Side-chain replacements in a minibinder against an Anaeromyxobacter polyhydroxyalkanoic acid system protein

The target was a polyhydroxyalkanoic acid system protein from Anaeromyxobacter, or possibly one domain of it. Its site comprised nonpolar side chains from helices, strands and loops, together with several charged residues, mostly lysines.

Target sequence: MPQITRKYPGKSAGEIYTKVDEVMERIAQKLSLDYQKDGGSKTGKVSKMGVSGAYSVRDEEVVVDLKFPMLIPGSMRQKVQEDIEKKLDGLFP

Starting design, a helical minibinder of 90 residues: SPEEERQAAARIFAEAFDRIIAVLETPEPDEARILAIYNEYIRILLERGLREYAQILFLFQLMFVFFFGDPSVSVEDLIEFAREGRDYLN

Structure prediction before any mutation:
């Protein structure tokens, strides 16, 4: 199960969660994803078509877990991971 | 058979991405139109029992959403990405 971790020195869990949720709401609307979130625990999950992602936020850090159907090629999994990493790297201008 | 399924999916991919490329070649490519084309062909693949291929096409759609509107990504880059999708199963 691929896992992505990103650090944001000086950012509170609340600041990170607000930005992550903003991105996720926009993507979920465009793709009609099943997006469930919890502002108290600063977690969220999305799923569609047997593909899922979950995130967990704490002070200065976000962790993203991805789950792909077994038959999805590794090259495709890597492309998706790289895109998510790019989004996270640009989370704070 | 698995080979017949791959060939059927490949024809569907070719048709879908040819239509996506046609939209990308317009002066102001419409994201919502492109997403609708993806949704149409994902549904076709699911209706034909080609679920694995529908999942792959959905991942192309996801990556398209990440790329569209990114100032570092040109329309020509999006067309190249669509051509990759067009030929993915060949």
């Amino acid at each position: 199960m691929p896992q992505i971790t990103r650090k944001y020195p000086g950012k509170s869990a609340g600041e990170i969660y607000t930005k992550v949720d903003e991105v996720m709401e926009r993507i979920a609307q465009k793709l009609s994803l099943d997006y469930q979130k919890d502002g108290g625990s600063k977690t969220g999950k999305v799923s569609k078509m047997g593909v899922s992602g979950a995130y967990s936020v704490r002070d200065e850090e976000v962790v993203v877990d991805l789950k792909f159907p077994m038959l999805i090629p590794g090259s495709m999994r890597q492309k998706v991971q790289e895109d998510i990493e790019k989004k996270l790297d640009g989370l704070f201008p | 058979s698995p080979e017949e399924e791959r060939q059927a999916a490949a024809r569907i991919f070719a048709e879908a991405f040819d239509r996506i490329i046609a939209v990308l070649e317009t002066p102001e490519p419409d994201e919502a139109r492109i997403l609708a084309i993806y949704n149409e062909y994902i549904r076709i693949l699911l209706e034909r029992g080609l679920r694995e291929y529908a999942q792959i096409l959905f991942l192309f759609q996801l990556m398209f959403v990440f790329f569209f509107g990114d100032p570092s990504v040109s329309v020509e880059d999006l067309i190249e990405f669509a051509r990759e999708g067009r030929d993915y199963l060949n």

All structures were computer models, and the effects on binding were predicted from them rather than measured. Each variant was made from, and compared with, the best design so far, called the incumbent. Replacements were always in the binder, and target residues are identified as such.

(1) The first variant was E31G+L35R+L62K. In helix 2, E31 had formed a salt bridge with target K30 and L35 had grazed target K30 and L31, while L62 in helix 3 had rested on target L31. The variant ranked far lower than the starting design. No reliable binding pose emerged. Placing a lysine against nonpolar surface was a plausible cause, but its effect could not be separated from those of the other replacements.

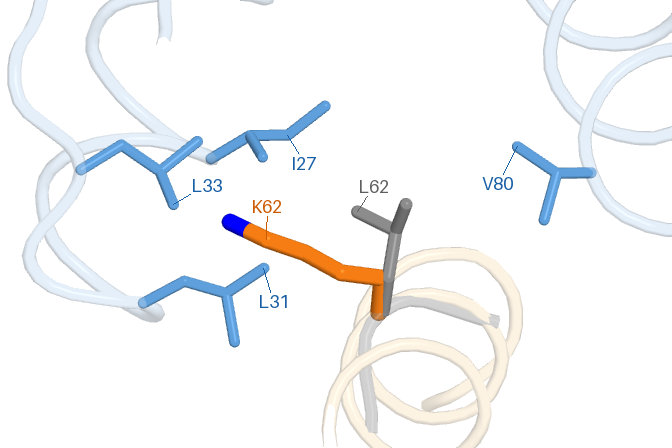
L62K overlaid on the earlier pose, with the old side chain in gray, the new one in orange, and target I27, L31, L33 and V80 in blue. The close-ups each come from a single predicted structure, whose polar contacts are dashed; the text counts only contacts that most of the models share.

(2) F58S replaced a helix 3 phenylalanine that had lain against target L33, K48, M49 and V51. It was expected to reduce affinity greatly. Serine kept only a marginal contact with target M49, and was probably too small and polar to cover this largely hydrophobic patch.

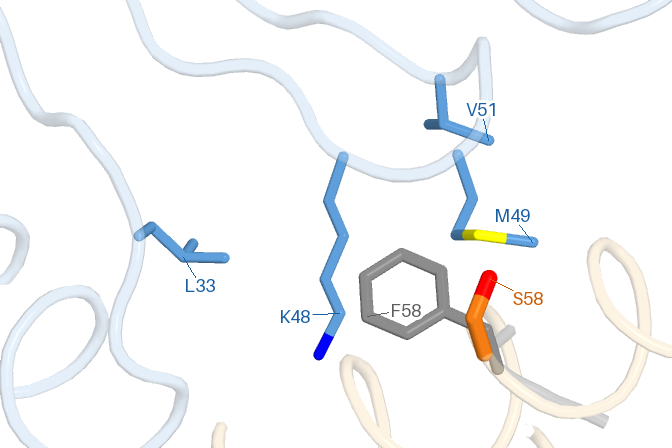
F58S with target L33, K48, M49 and V51.

(3) F58D put a carboxylate in place of the same ring, beside target L33, K48, M49 and V51. This variant was expected to be a much weaker binder. Aspartate touched only target M49, and the pose shifted: binder F66 and F67 gained contacts around target V80, while binder E31, I42 and Q55 lost some packing. No salt bridge to target K48 appeared, suggesting that the patch called for nonpolar bulk despite its lysine.

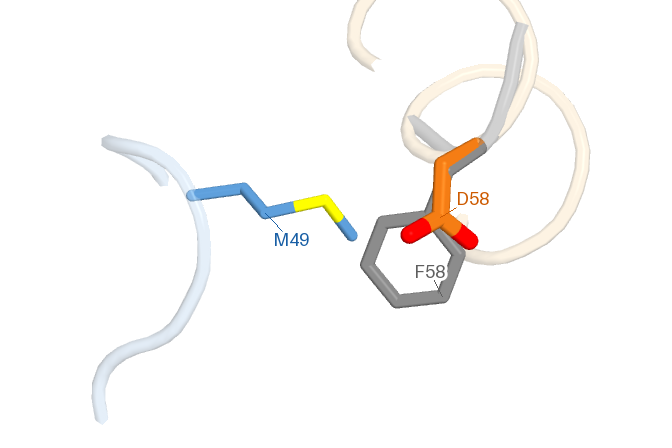
F58D beside target M49, with the old binder overlaid on the new pose.

(4) In I42L+R51F+Y88W, the isoleucine in helix 2 had contacted target M49, the arginine in helix 3 had skimmed target M49 and G50, and the tyrosine in helix 4 had met target M76. The ranking was essentially unchanged, and the incumbent was kept. W88 reached both target S75 and M76, but L42 had no persistent contact and F51 only brushed target M49. Small gains and losses may have cancelled.

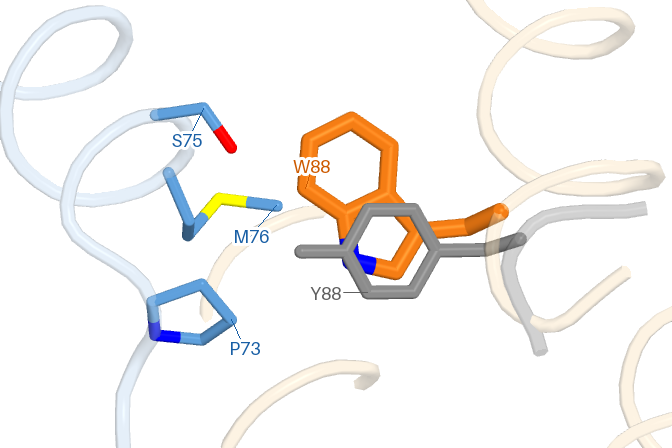
Y88W with target P73, S75 and M76.

(5) F58W+F60I+D70L altered the ring on target L33, K48, M49 and V51, a second ring on target M76, and a loop aspartate paired with target K86. A large reduction in affinity was expected. W58 and I60 kept the same partners, but L70 lost the salt bridge, and the links from binder I42 to target M49 and binder E84 to target K79 also disappeared. The larger indole may have fitted poorly, although no single replacement could be blamed.

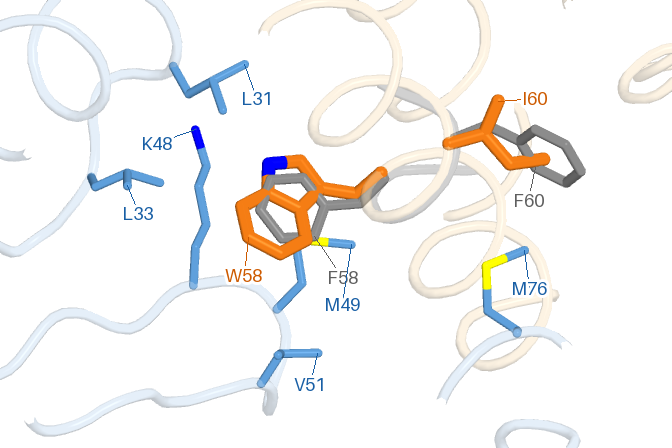
F58W+F60I with target L31, L33, K48, M49, V51 and M76.

(6) L35F enlarged a helix 2 residue that had only lightly touched target K30 and L31. The variant ranked lower. Phenylalanine packed more fully against both target residues, so the contacts did not explain the result.

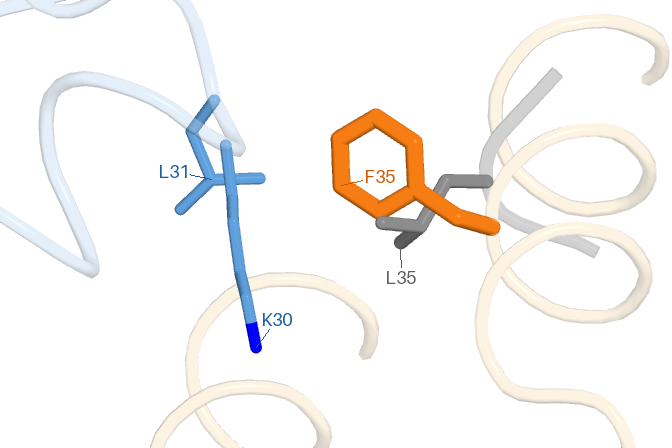
L35F with target K30 and L31.

(7) F58Q+L62M+F66K changed one face of helix 3. F58 had covered the patch around target M49 and V51, L62 had met target L31, and F66 had lain against target I27, D83, I84 and K87. The combination was expected to be a far weaker binder. It could not be placed on the target with confidence. Exchanging two aromatic rings for polar side chains probably removed too much hydrophobic surface, though the individual effects were unresolved.

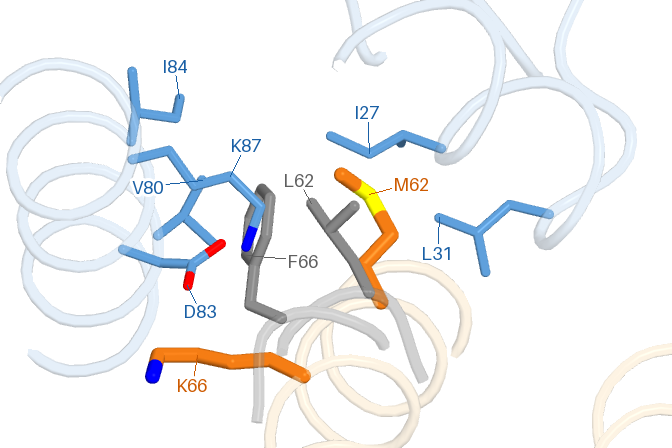
L62M+F66K with target I27, L31, V80, D83, I84 and K87.

(8) L59Y replaced a helix 3 leucine nestled among target V51, F68, I72, M76 and V80. Affinity was expected to stay about the same, and leucine was retained. Tyrosine kept those neighbours and hydrogen-bonded to the backbone of target M76 and R77, while binder E84 lost its salt bridge to target K79. The pocket apparently accommodated a larger ring whose hydroxyl found partners, without net benefit.

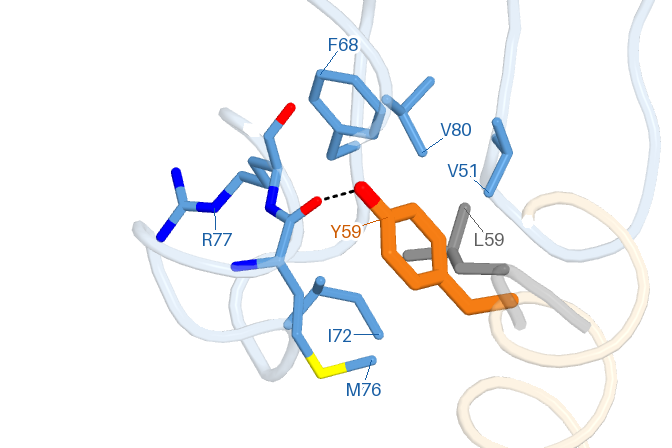
L59Y with target V51, F68, I72, M76, R77 and V80.

(9) F66Y added a hydroxyl to the ring that had contacted target I27, D83, I84 and K87. This replacement was expected to reduce affinity sharply. Tyrosine lost the contact with target D83, kept the others and made no hydrogen bond to the target. The likely cost was partial burial of a polar group without a partner.

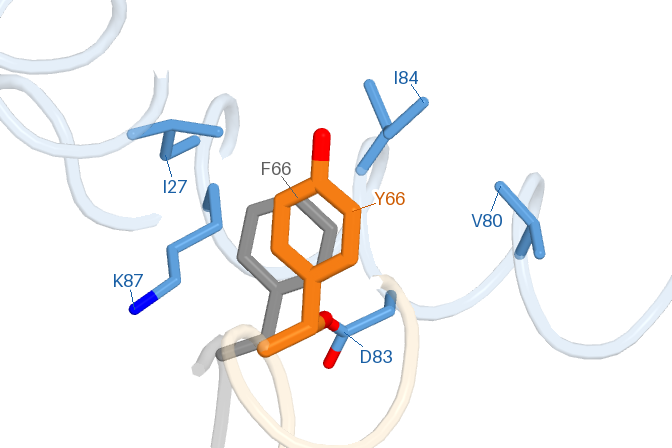
F66Y with target I27, V80, D83, I84 and K87.

(10) Q55D replaced a helix 3 glutamine that had hydrogen-bonded to the backbone of target M49 and leaned on target M49 and P69. A weaker binder was expected. Only the contact with target P69 survived. Aspartate is shorter and lacks the amide's hydrogen-bond donor, which probably accounted for the lost backbone bond.

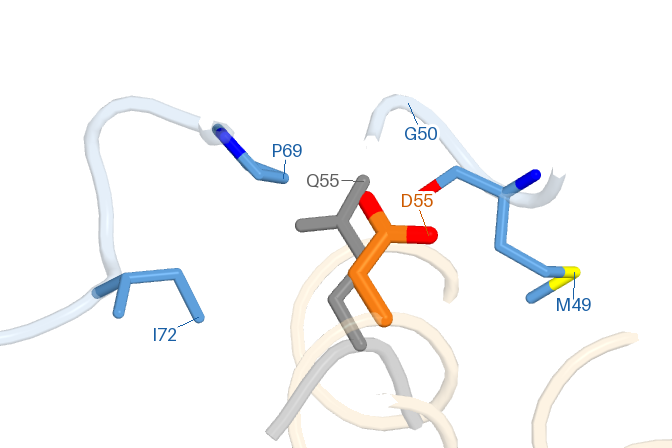
Q55D with target M49, G50, P69 and I72.

(11) G69D introduced a side chain at the end of helix 3, where glycine had made no lasting contact with the target. It was expected to enhance affinity, and the variant became the incumbent. D69 formed salt bridges with target R26 and K30, and binder L35 settled against target K30. The gain most likely came from matching an acid to these neighbouring basic residues while leaving the nonpolar face intact.

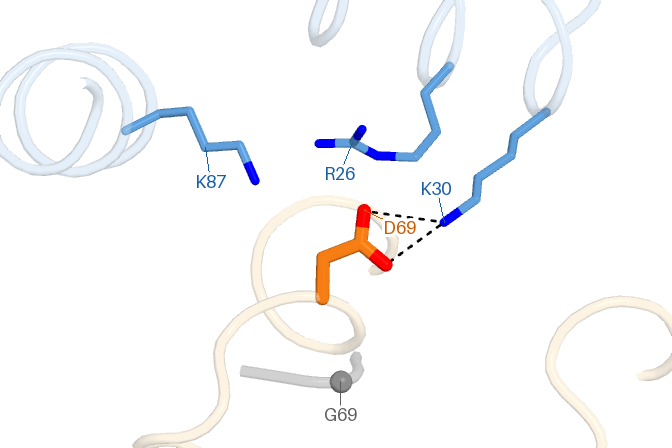
G69D with target R26, K30 and K87.

(12) Q55A+Q61E+F67P was made with D69 in place. Q55 had supplied the bond to the target M49 backbone, Q61 had touched target L31, and F67 had rested on target D83. The variant ranked lower. E61 kept its contact, but A55 merely grazed target M49, P67 had no stable partner, and binder L59 lost touch with target V80. Both the missing hydrogen bond and distortion of helix 3 by proline could have contributed.

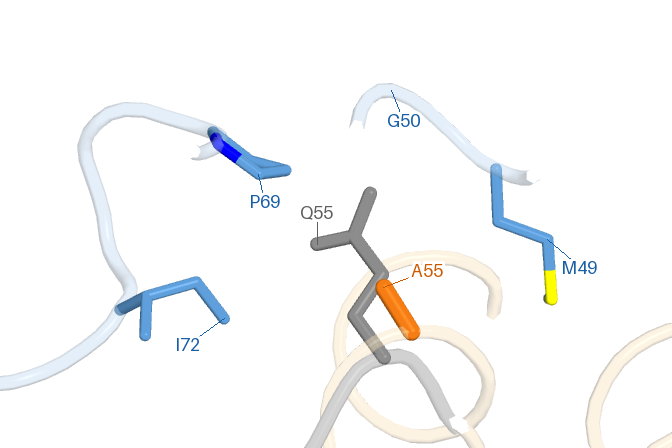
Q55A with target M49, G50, P69 and I72.

(13) E52I+F66L+F68W spanned helix 3. E52 had contacted target L71, F66 had lain on target I27, D83 and I84, and binder F68 had lacked a consistent target contact. Expected to be a stronger binder, this variant became the incumbent, carrying all three replacements forward with D69. I52 met both target L71 and I72, L66 kept target I27 and D83, and W68 just reached target K30, which binder V65 now also touched. Isoleucine plausibly suited the nonpolar target loop better than glutamate, but none of the replacements was tested alone.

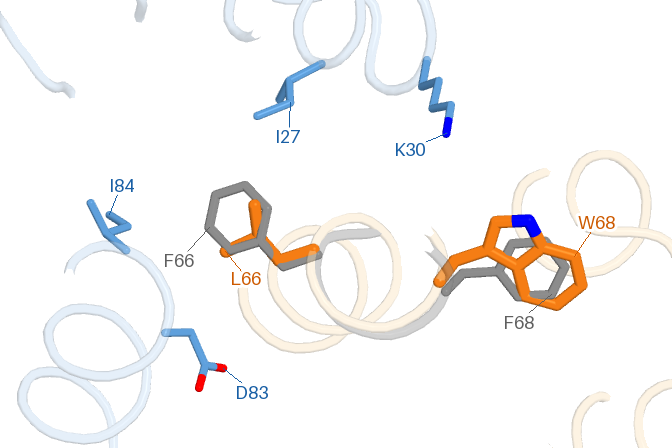
F66L+F68W with target I27, K30, D83 and I84.

(14) In L35W+A54V+F67Y, the leucine had rested on target K30, the alanine had brushed target M49, and the phenylalanine had contacted target D83. The variant ranked about level with the incumbent and was not adopted. W35 stayed on target K30, V54 packed against target M49, and Y67 hydrogen-bonded to target K79 and D83. Binder E31 and L46 lost packing on target K30 and M49, respectively, so the larger residues may have traded one contact for another.

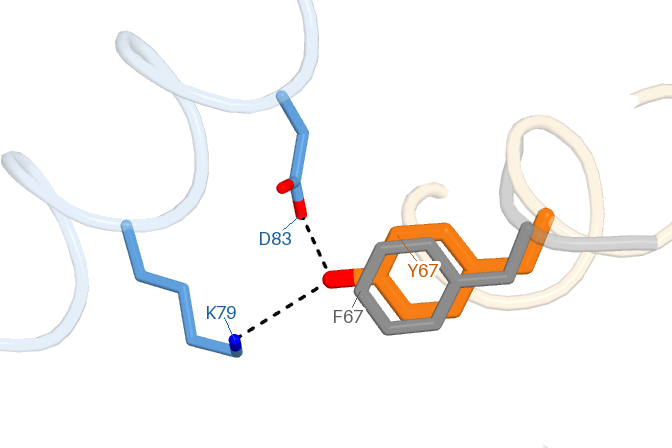
F67Y with target K79 and D83.

(15) E31D+R51V+D70S changed three charged residues. E31 and D70 had formed salt bridges with target K30 and K86, respectively, and R51 had scarcely reached target M49 and G50. Little change in affinity was expected, and the incumbent stood. D31 preserved its salt bridge, whereas V51 and S70 had no regular target partners. The pairing with target K86 therefore seemed dispensable, at least in this combination.

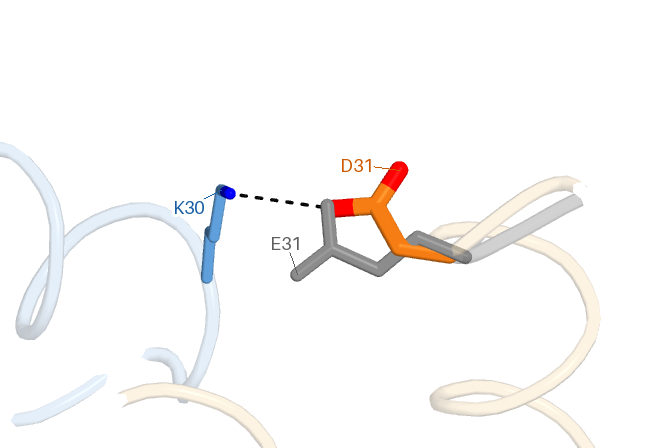
E31D with target K30.

(16) I42F+I52R+L62E replaced three aliphatic residues: I42 on target M49, I52 on target L71 and I72, and L62 on target L31. It ranked far lower. The modelling yielded no dependable pose. As in variant 1, a charge at position 62 would have faced nonpolar surface, making it a reasonable suspect, but other replacements accompanied it both times.

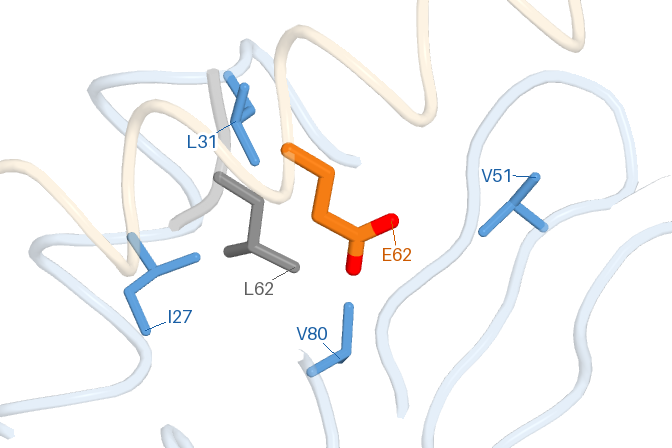
L62E with target I27, L31, V51 and V80.

(17) I42E placed an acid in helix 2, where isoleucine had contacted target M49. Predicted affinity was about unchanged, and isoleucine was kept. Glutamate still lay against target M49 and added a salt bridge with target K48. The cost of stripping water from the two charges may have offset their attraction.

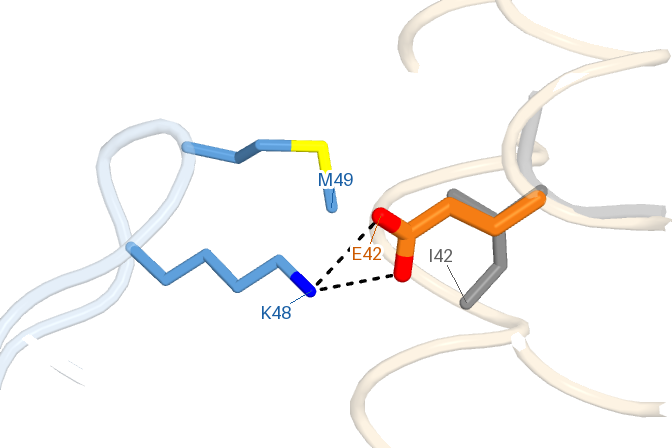
I42E with target K48 and M49.

The best design overall was variant 13, which differed from the start by E52I+F66L+F68W+G69D. It ranked far higher than the starting design, and its interface was predicted with confidence.

Final sequence: SPEEERQAAARIFAEAFDRIIAVLETPEPDEARILAIYNEYIRILLERGLRIYAQILFLFQLMFVLFWDDPSVSVEDLIEFAREGRDYLN

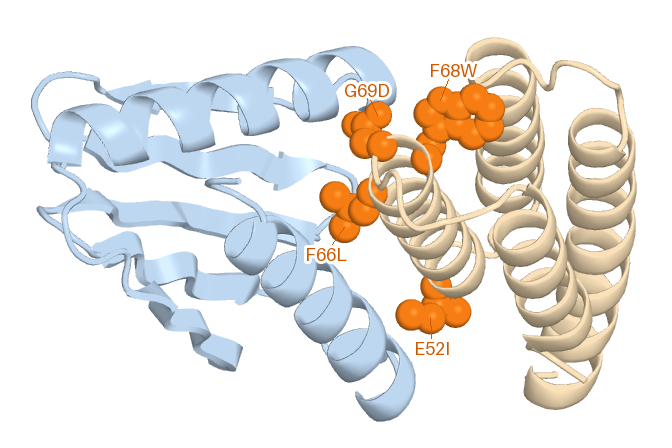
The whole final complex, with the target in pale blue, the binder in pale orange, and the side chains that differ from the start as orange spheres.

The predictions favored a binder that presented a hydrophobic face along helix 3. Phenylalanine was preferred at position 58, against target L33, K48, M49 and V51. Position 59 accepted leucine or tyrosine in the pocket around target I72 and M76, and leucine at 62 covered target L31. At 66, near target I27, phenylalanine served, as did leucine in the combination that also put isoleucine at 52 beside target L71 and I72. The best-supported polar residues were glutamine at 55, bonded to the target M49 backbone, and aspartate at 69, paired with target R26 and K30.

The predictions disfavored small polar or acidic residues at binder position 58, tyrosine at 66, aspartate at 55 and phenylalanine at 35. Charge at 62, tryptophan at 58 and proline at 67 were also suspect, although only on evidence from combined replacements. Extra hydrogen bonds or salt bridges from positions 42, 59 and 67 came with no clear gain in predicted affinity.